Designing a minibinder against a PD(D/E)XK endonuclease domain

An aspartate stood out from a helix near the target's N-terminus, its charge exposed beside a patch of isoleucine, valine and leucine side chains. The target was a PD(D/E)XK endonuclease domain-containing protein from Bacteria candidate phyla, and the binder a helical miniprotein of 89 residues. All structures were predicted, and effects on binding were computed from them rather than measured.

Target sequence: MNTKEKGDRAIGQAISHYISQNYEVCLPIGDKRSYDLVVEKGGSLKRVQVKFAGYYPNKDQCLVGLRITGGNQSYHYAKKYEKDDFDELFIYTERGAKYQIPWECVKARSEISIENKKYDEYKISQDTKVVNWGRL

Starting binder: SELRRAADEFEAIMAEPARDFPAFYRRLLRAAQRYLRAVRRAGGSSSAGFREVLRAFLRLHRRLKREGSPEEDLQRLLSEETMQAIFNQ

That aspartate was Asp8. From the binder's third helix, Ser47 and Arg51 made polar contacts with it, while Leu54, Arg55 and Leu58 covered the patch formed by the target's Ile15, Val25 and Leu27. The binder's fourth and fifth helices lay along the target helix, from Ile19 back to Asp8. Each trial changed the parent, meaning the best design so far, and was compared with it.

The first trial combined R30K and E81F, and the parent was predicted to remain by far the better binder. Neither Arg30, in the binder's second helix, nor Glu81, in its fifth, had touched the target consistently, yet the variant could not be docked with confidence. The contacts did not explain this, and neither change could be singled out.

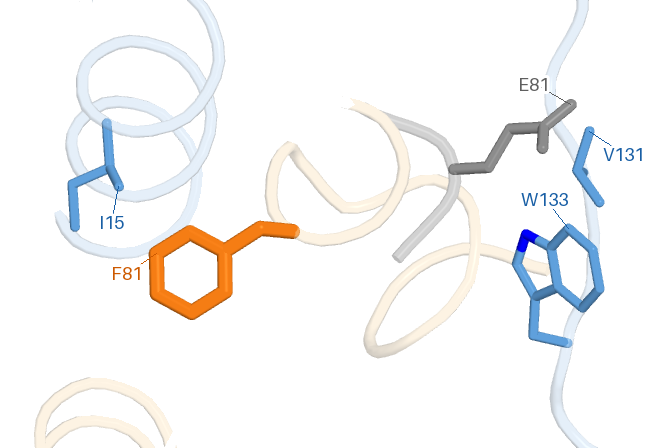
E81F, with the variant laid onto the parent's pose, showing the old side chain in gray, the new one in orange and target Ile15, Val131 and Trp133 in blue. Here and below, any dashes link polar atoms that lie close in one sampled model; the discussion ignores those that don't recur across predictions.

E80I probably made a worse binder, by the prediction. Glu80, in the fifth helix, had formed a salt bridge with the target's Lys98 and a backbone hydrogen bond with Ser16, though it sat near the like charge of Asp127. Isoleucine lost both bonds and rested against Gln13 instead. The bonds seemed to be worth more than relief from that repulsion.

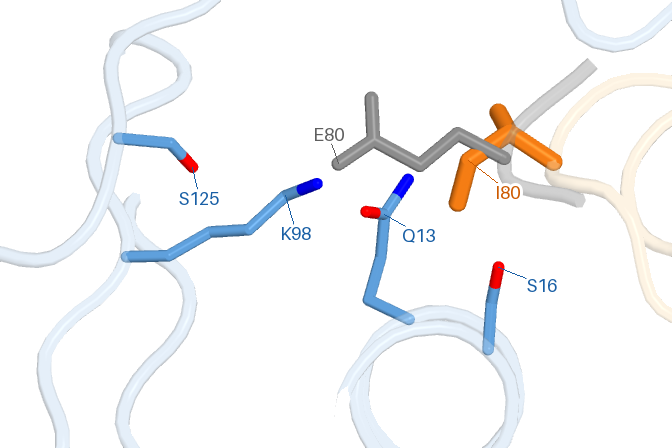
E80I beside target Gln13, Ser16 and Lys98.

With Q75E, the binder was expected to hold the target about as before. This fourth-helix position made no lasting contact as either amide or acid. Elsewhere, the binder's Glu80 settled against Gln13 and its Lys65 lost a salt bridge with Glu24. The starting design stayed the parent.

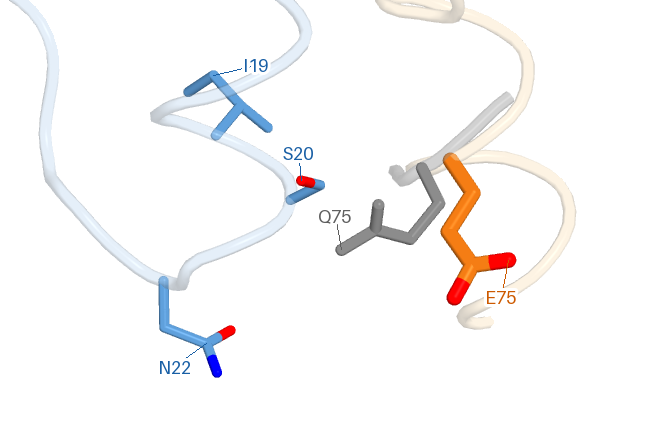
Q75E near target Ile19, Ser20 and Asn22.

In the L58K mutant, predicted binding was greatly diminished. Leu58 had nestled among the target's Ile15, Val25 and Leu27, and with lysine there no reliable complex emerged. Burying a charge among those hydrocarbon side chains would be costly, which was the likely reason.

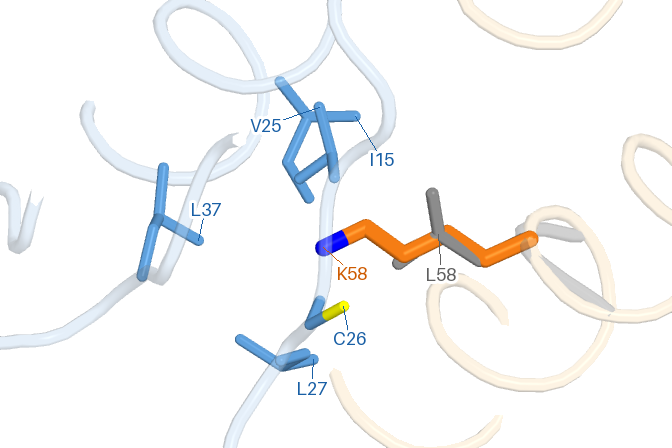
L58K, laid onto the parent's pose, with target Ile15, Val25 and Leu27.

A85G together with F87H was computed to enhance affinity, and the pair became part of the parent. Both lay in the fifth helix, where position 85 stayed clear of the target. Phe87 had leaned on the target's Asp8, Arg9 and Gly12, whereas histidine lay against Met1, Glu5 and Asp8 and hydrogen-bonded to the Glu5 backbone. A polar ring plausibly suited this charged surface, though the changes were never tested apart. The binder's Arg51 and Arg55 also gained contacts with the loop from Leu27 to Ile29, while its Asn88 let go of Arg9 and its Met83 of Ile15.

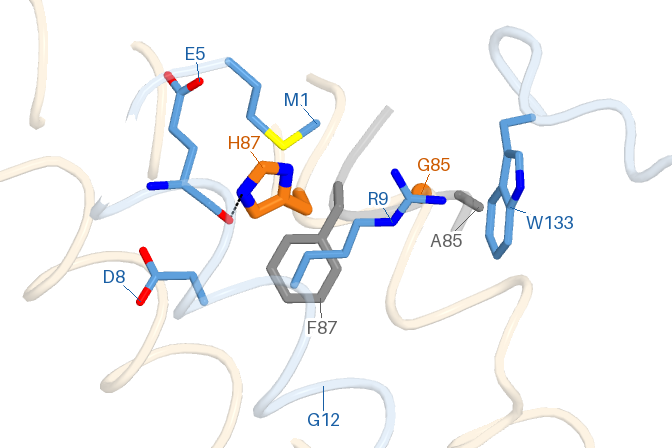
F87H and A85G, with target Met1, Glu5, Asp8 and Arg9.

Modelled binding deteriorated after L78Y. Leu78, in the fourth helix, had touched the target's Ile19 and made a backbone hydrogen bond with Ser16. Tyrosine spread across Gly12, Ile15 and Ile19, but that bond went and the binder shifted, also losing the hydrogen bonds from its Ser47 to Asp8 and from its Arg55 to the Leu27 backbone. The ring was probably too bulky for the original seating.

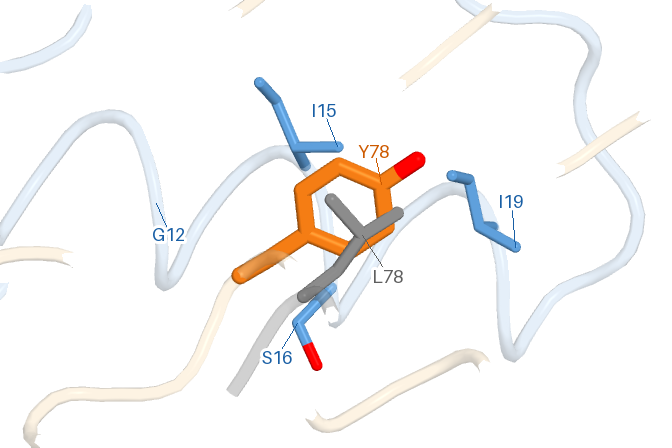
L78Y, with the old binder laid onto the new pose, beside target Gly12, Ile15, Ser16 and Ile19.

The Q84E variant was predicted to outperform the parent, and replaced it. Gln84, in the fifth helix, had simply lain against the target's Arg9. Glutamate kept that packing and added a salt bridge to the arginine and a hydrogen bond to Gln13. With side chains so similar in shape, the gain most likely came from the complementary charge.

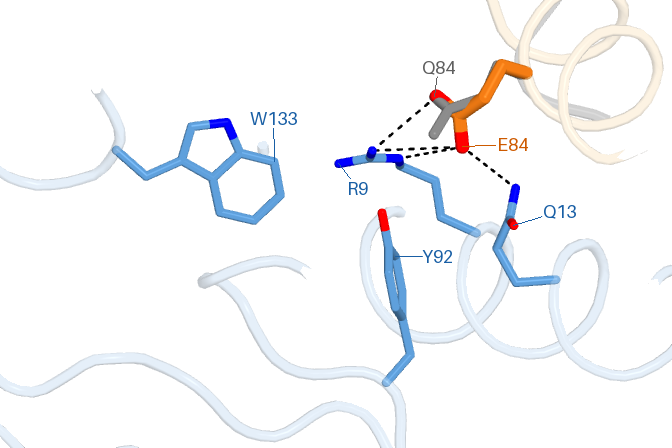
Q84E facing target Arg9 and Gln13.

F50R with R55N, both in the third helix, gave what was probably a far worse binder in the model. Phe50 had rested on the target's Asp8, and arginine added a salt bridge there. However, Arg55 had hydrogen-bonded to the backbone of Leu27 and Pro28 and reached Ile29, while the shorter asparagine only touched Leu27. The binder's Leu58 also slipped from Ile15 and Val25 toward Leu27. Either change could have been responsible, but the new ion pair did not save the combination.

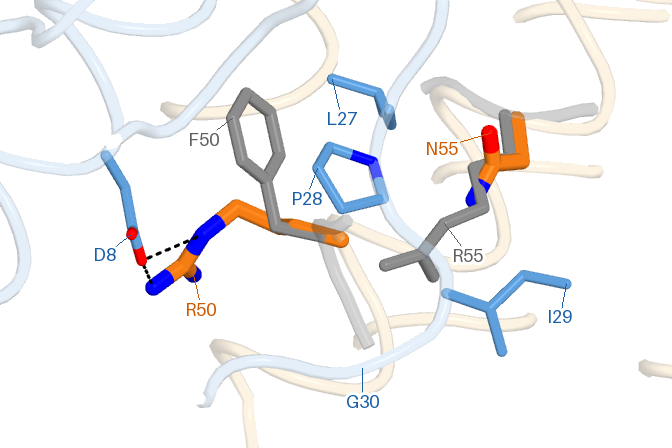
R55N and F50R, with target Asp8, Leu27, Pro28 and Ile29.

Carrying I86L, the binder was expected to bind much as it had. Neither isomer at this fifth-helix position engaged the target, so there was apparently little to gain or lose. The parent kept its isoleucine.

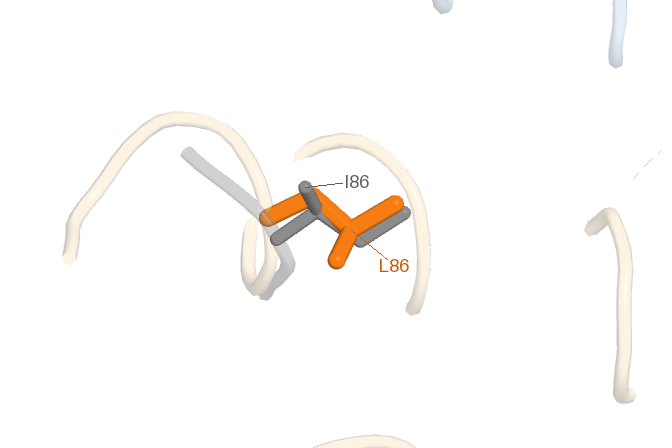
I86L, with no target residue close enough to be drawn.

In the F50M mutant, computed binding was diminished. Methionine lay on the target's Asp8 just as phenylalanine had, but the binder's neighbouring Arg51 lost its packing against Leu27. The rigid ring may have supported this part of the interface better than a flexible chain could.

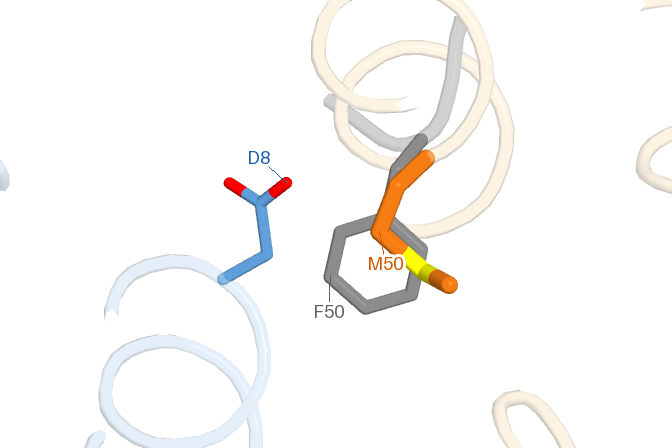
F50M against target Asp8.

R55Y combined with L58M was predicted to reduce affinity sharply. The binder's Arg55 had gripped the target loop from Leu27 to Ile29, and its Leu58 had sat on Ile15 and Val25. The variant had no trustworthy placement on the target. Tyrosine could hardly copy arginine's hydrogen bonding, and methionine differs from leucine in shape, but their effects could not be separated.

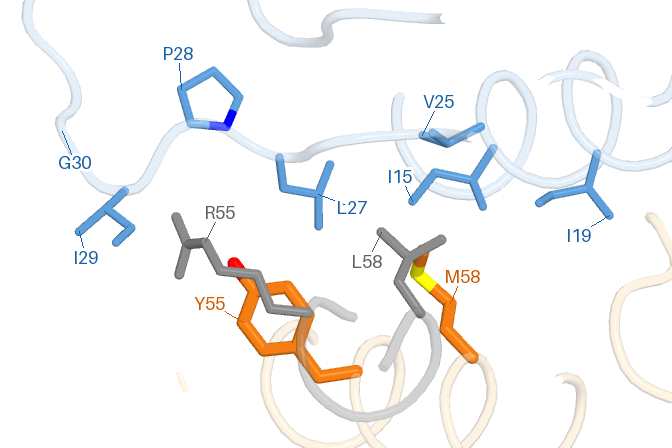
R55Y and L58M, with target Ile15, Val25, Leu27, Pro28 and Ile29.

Predicted binding deteriorated after E84Y. Tyrosine packed against the target's Arg9 and Gln13 and reached Tyr92 and Asp127 with hydrogen bonds, but it gave up glutamate's salt bridge to Arg9 and hydrogen bond to Gln13. As with glutamine earlier, a neutral residue fared less well here, again suggesting that the charge mattered.

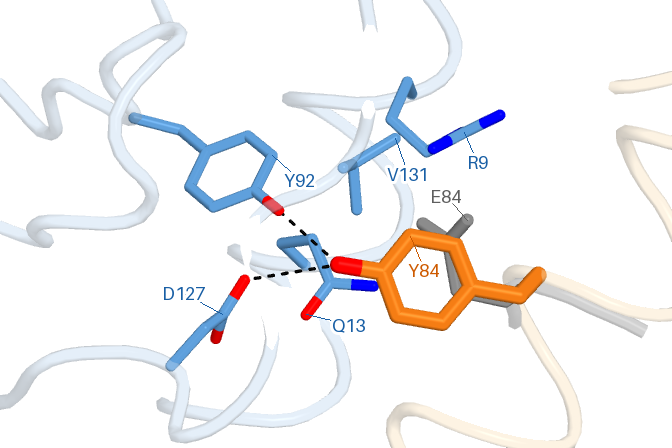
E84Y among target Arg9, Gln13, Tyr92 and Asp127.

Against R62F with E80N, the parent was computed to be much the better binder. Arg62, in the third helix, had hydrogen-bonded to the backbone of the target's Val25, while phenylalanine merely leaned on Glu24. Asn80 hydrogen-bonded to Ser16 and Lys98 but could not form the salt bridge. The binder's Arg51, Leu54 and Arg55 also lost contacts with Leu27. Two charged anchors had gone at once, and their shares in the loss were unknown.

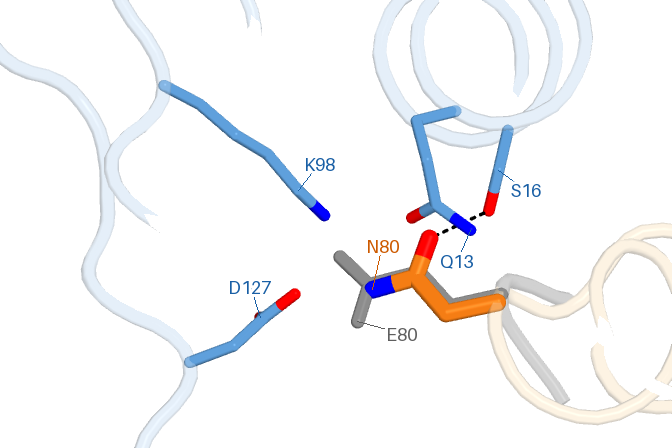
E80N with target Gln13, Ser16, Lys98 and Asp127.

L78M was, by the prediction, probably a better binder, and it became the parent. Methionine kept leucine's packing on the target's Ile19 and its backbone hydrogen bond with Ser16. The new contacts arose elsewhere, with the binder's Ser47 meeting Lys4 and its Leu58 meeting Ile19. Perhaps the pliable chain let the helices settle where tyrosine had displaced them, though the local contacts alone offered no explanation.

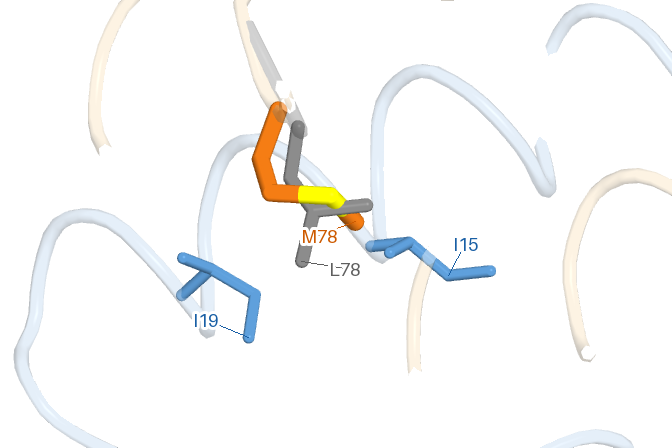
L78M beside target Ile15 and Ile19.

With R51K and S79D, the binder was expected to bind about as tightly as before. Lysine reproduced arginine's salt bridge with the target's Asp8 and its packing on Leu27, suggesting that either long, positive side chain would serve. Position 79, in the loop before the fifth helix, only grazed Ser16 in either form. The pair was not carried forward.

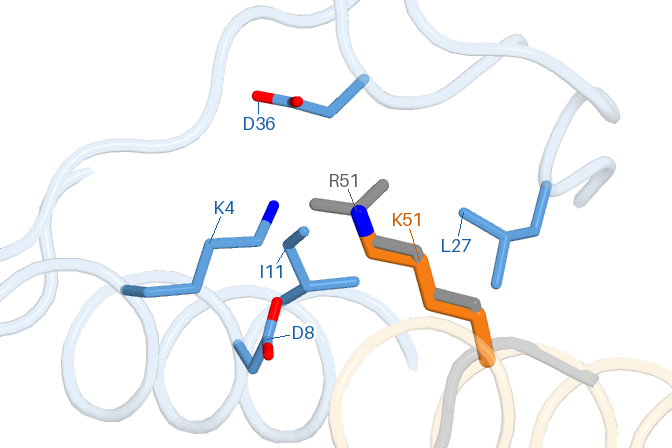
R51K with target Lys4, Asp8 and Leu27.

In the E80L mutant, modelled binding was diminished. Leucine packed on the target's Gln13 and Ser16 and retained the backbone hydrogen bond with Ser16, but lost the one with Gln13 and the salt bridge with Lys98. Every replacement tried at this position had removed that salt bridge, making it the likeliest common cause.

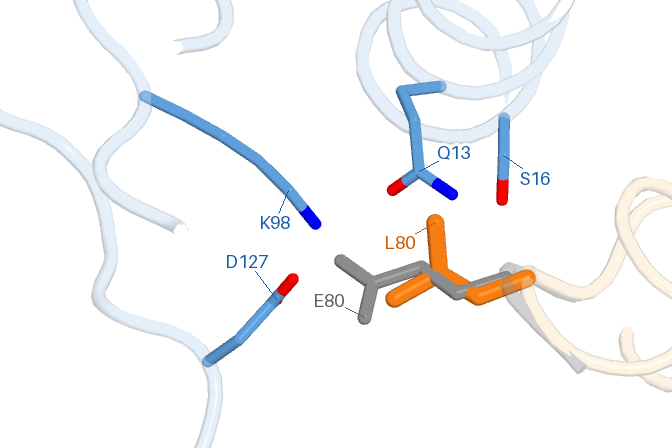
E80L beside target Gln13, Ser16, Lys98 and Asp127.

The best design overall carried L78M, Q84E, A85G and F87H. It was predicted to bind far better than the starting design, with a confidently modelled interface.

Final binder: SELRRAADEFEAIMAEPARDFPAFYRRLLRAAQRYLRAVRRAGGSSSAGFREVLRAFLRLHRRLKREGSPEEDLQRLMSEETMEGIHNQ

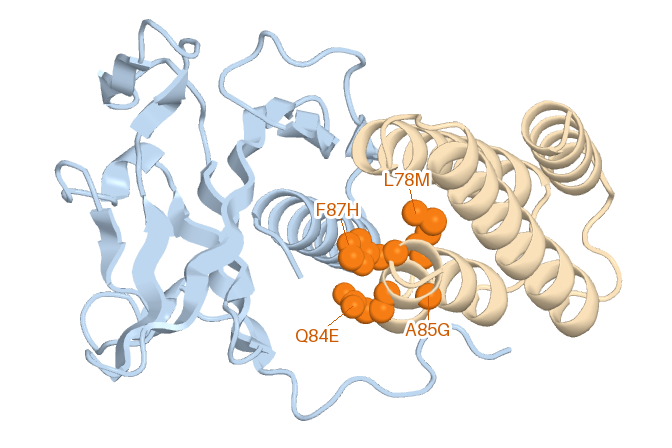
The whole final complex, with the target in pale blue, the binder in pale orange and the side chains that differ from the start as orange spheres.

For this target, the predictions favored a hydrophobic centre with matched charges around it. In the centre, the binder's Leu54 and Leu58 covered the target's Ile15, Val25 and Leu27, and methionine at 78 suited Ile19. Around it, the favored residues were phenylalanine at 50 and arginine or lysine at 51 against Asp8, and glutamates at 80 and 84 against Lys98 and Arg9. Histidine at 87 near Glu5 was favored in company with Gly85. Arg55 and Arg62 bonded to the target's backbone and looked worth keeping, although they were replaced only in paired changes. The predictions argued against a positive charge at 58, a bulky ring at 78, methionine at 50, and trading either glutamate for a neutral side chain, even one offering fresh packing or hydrogen bonds.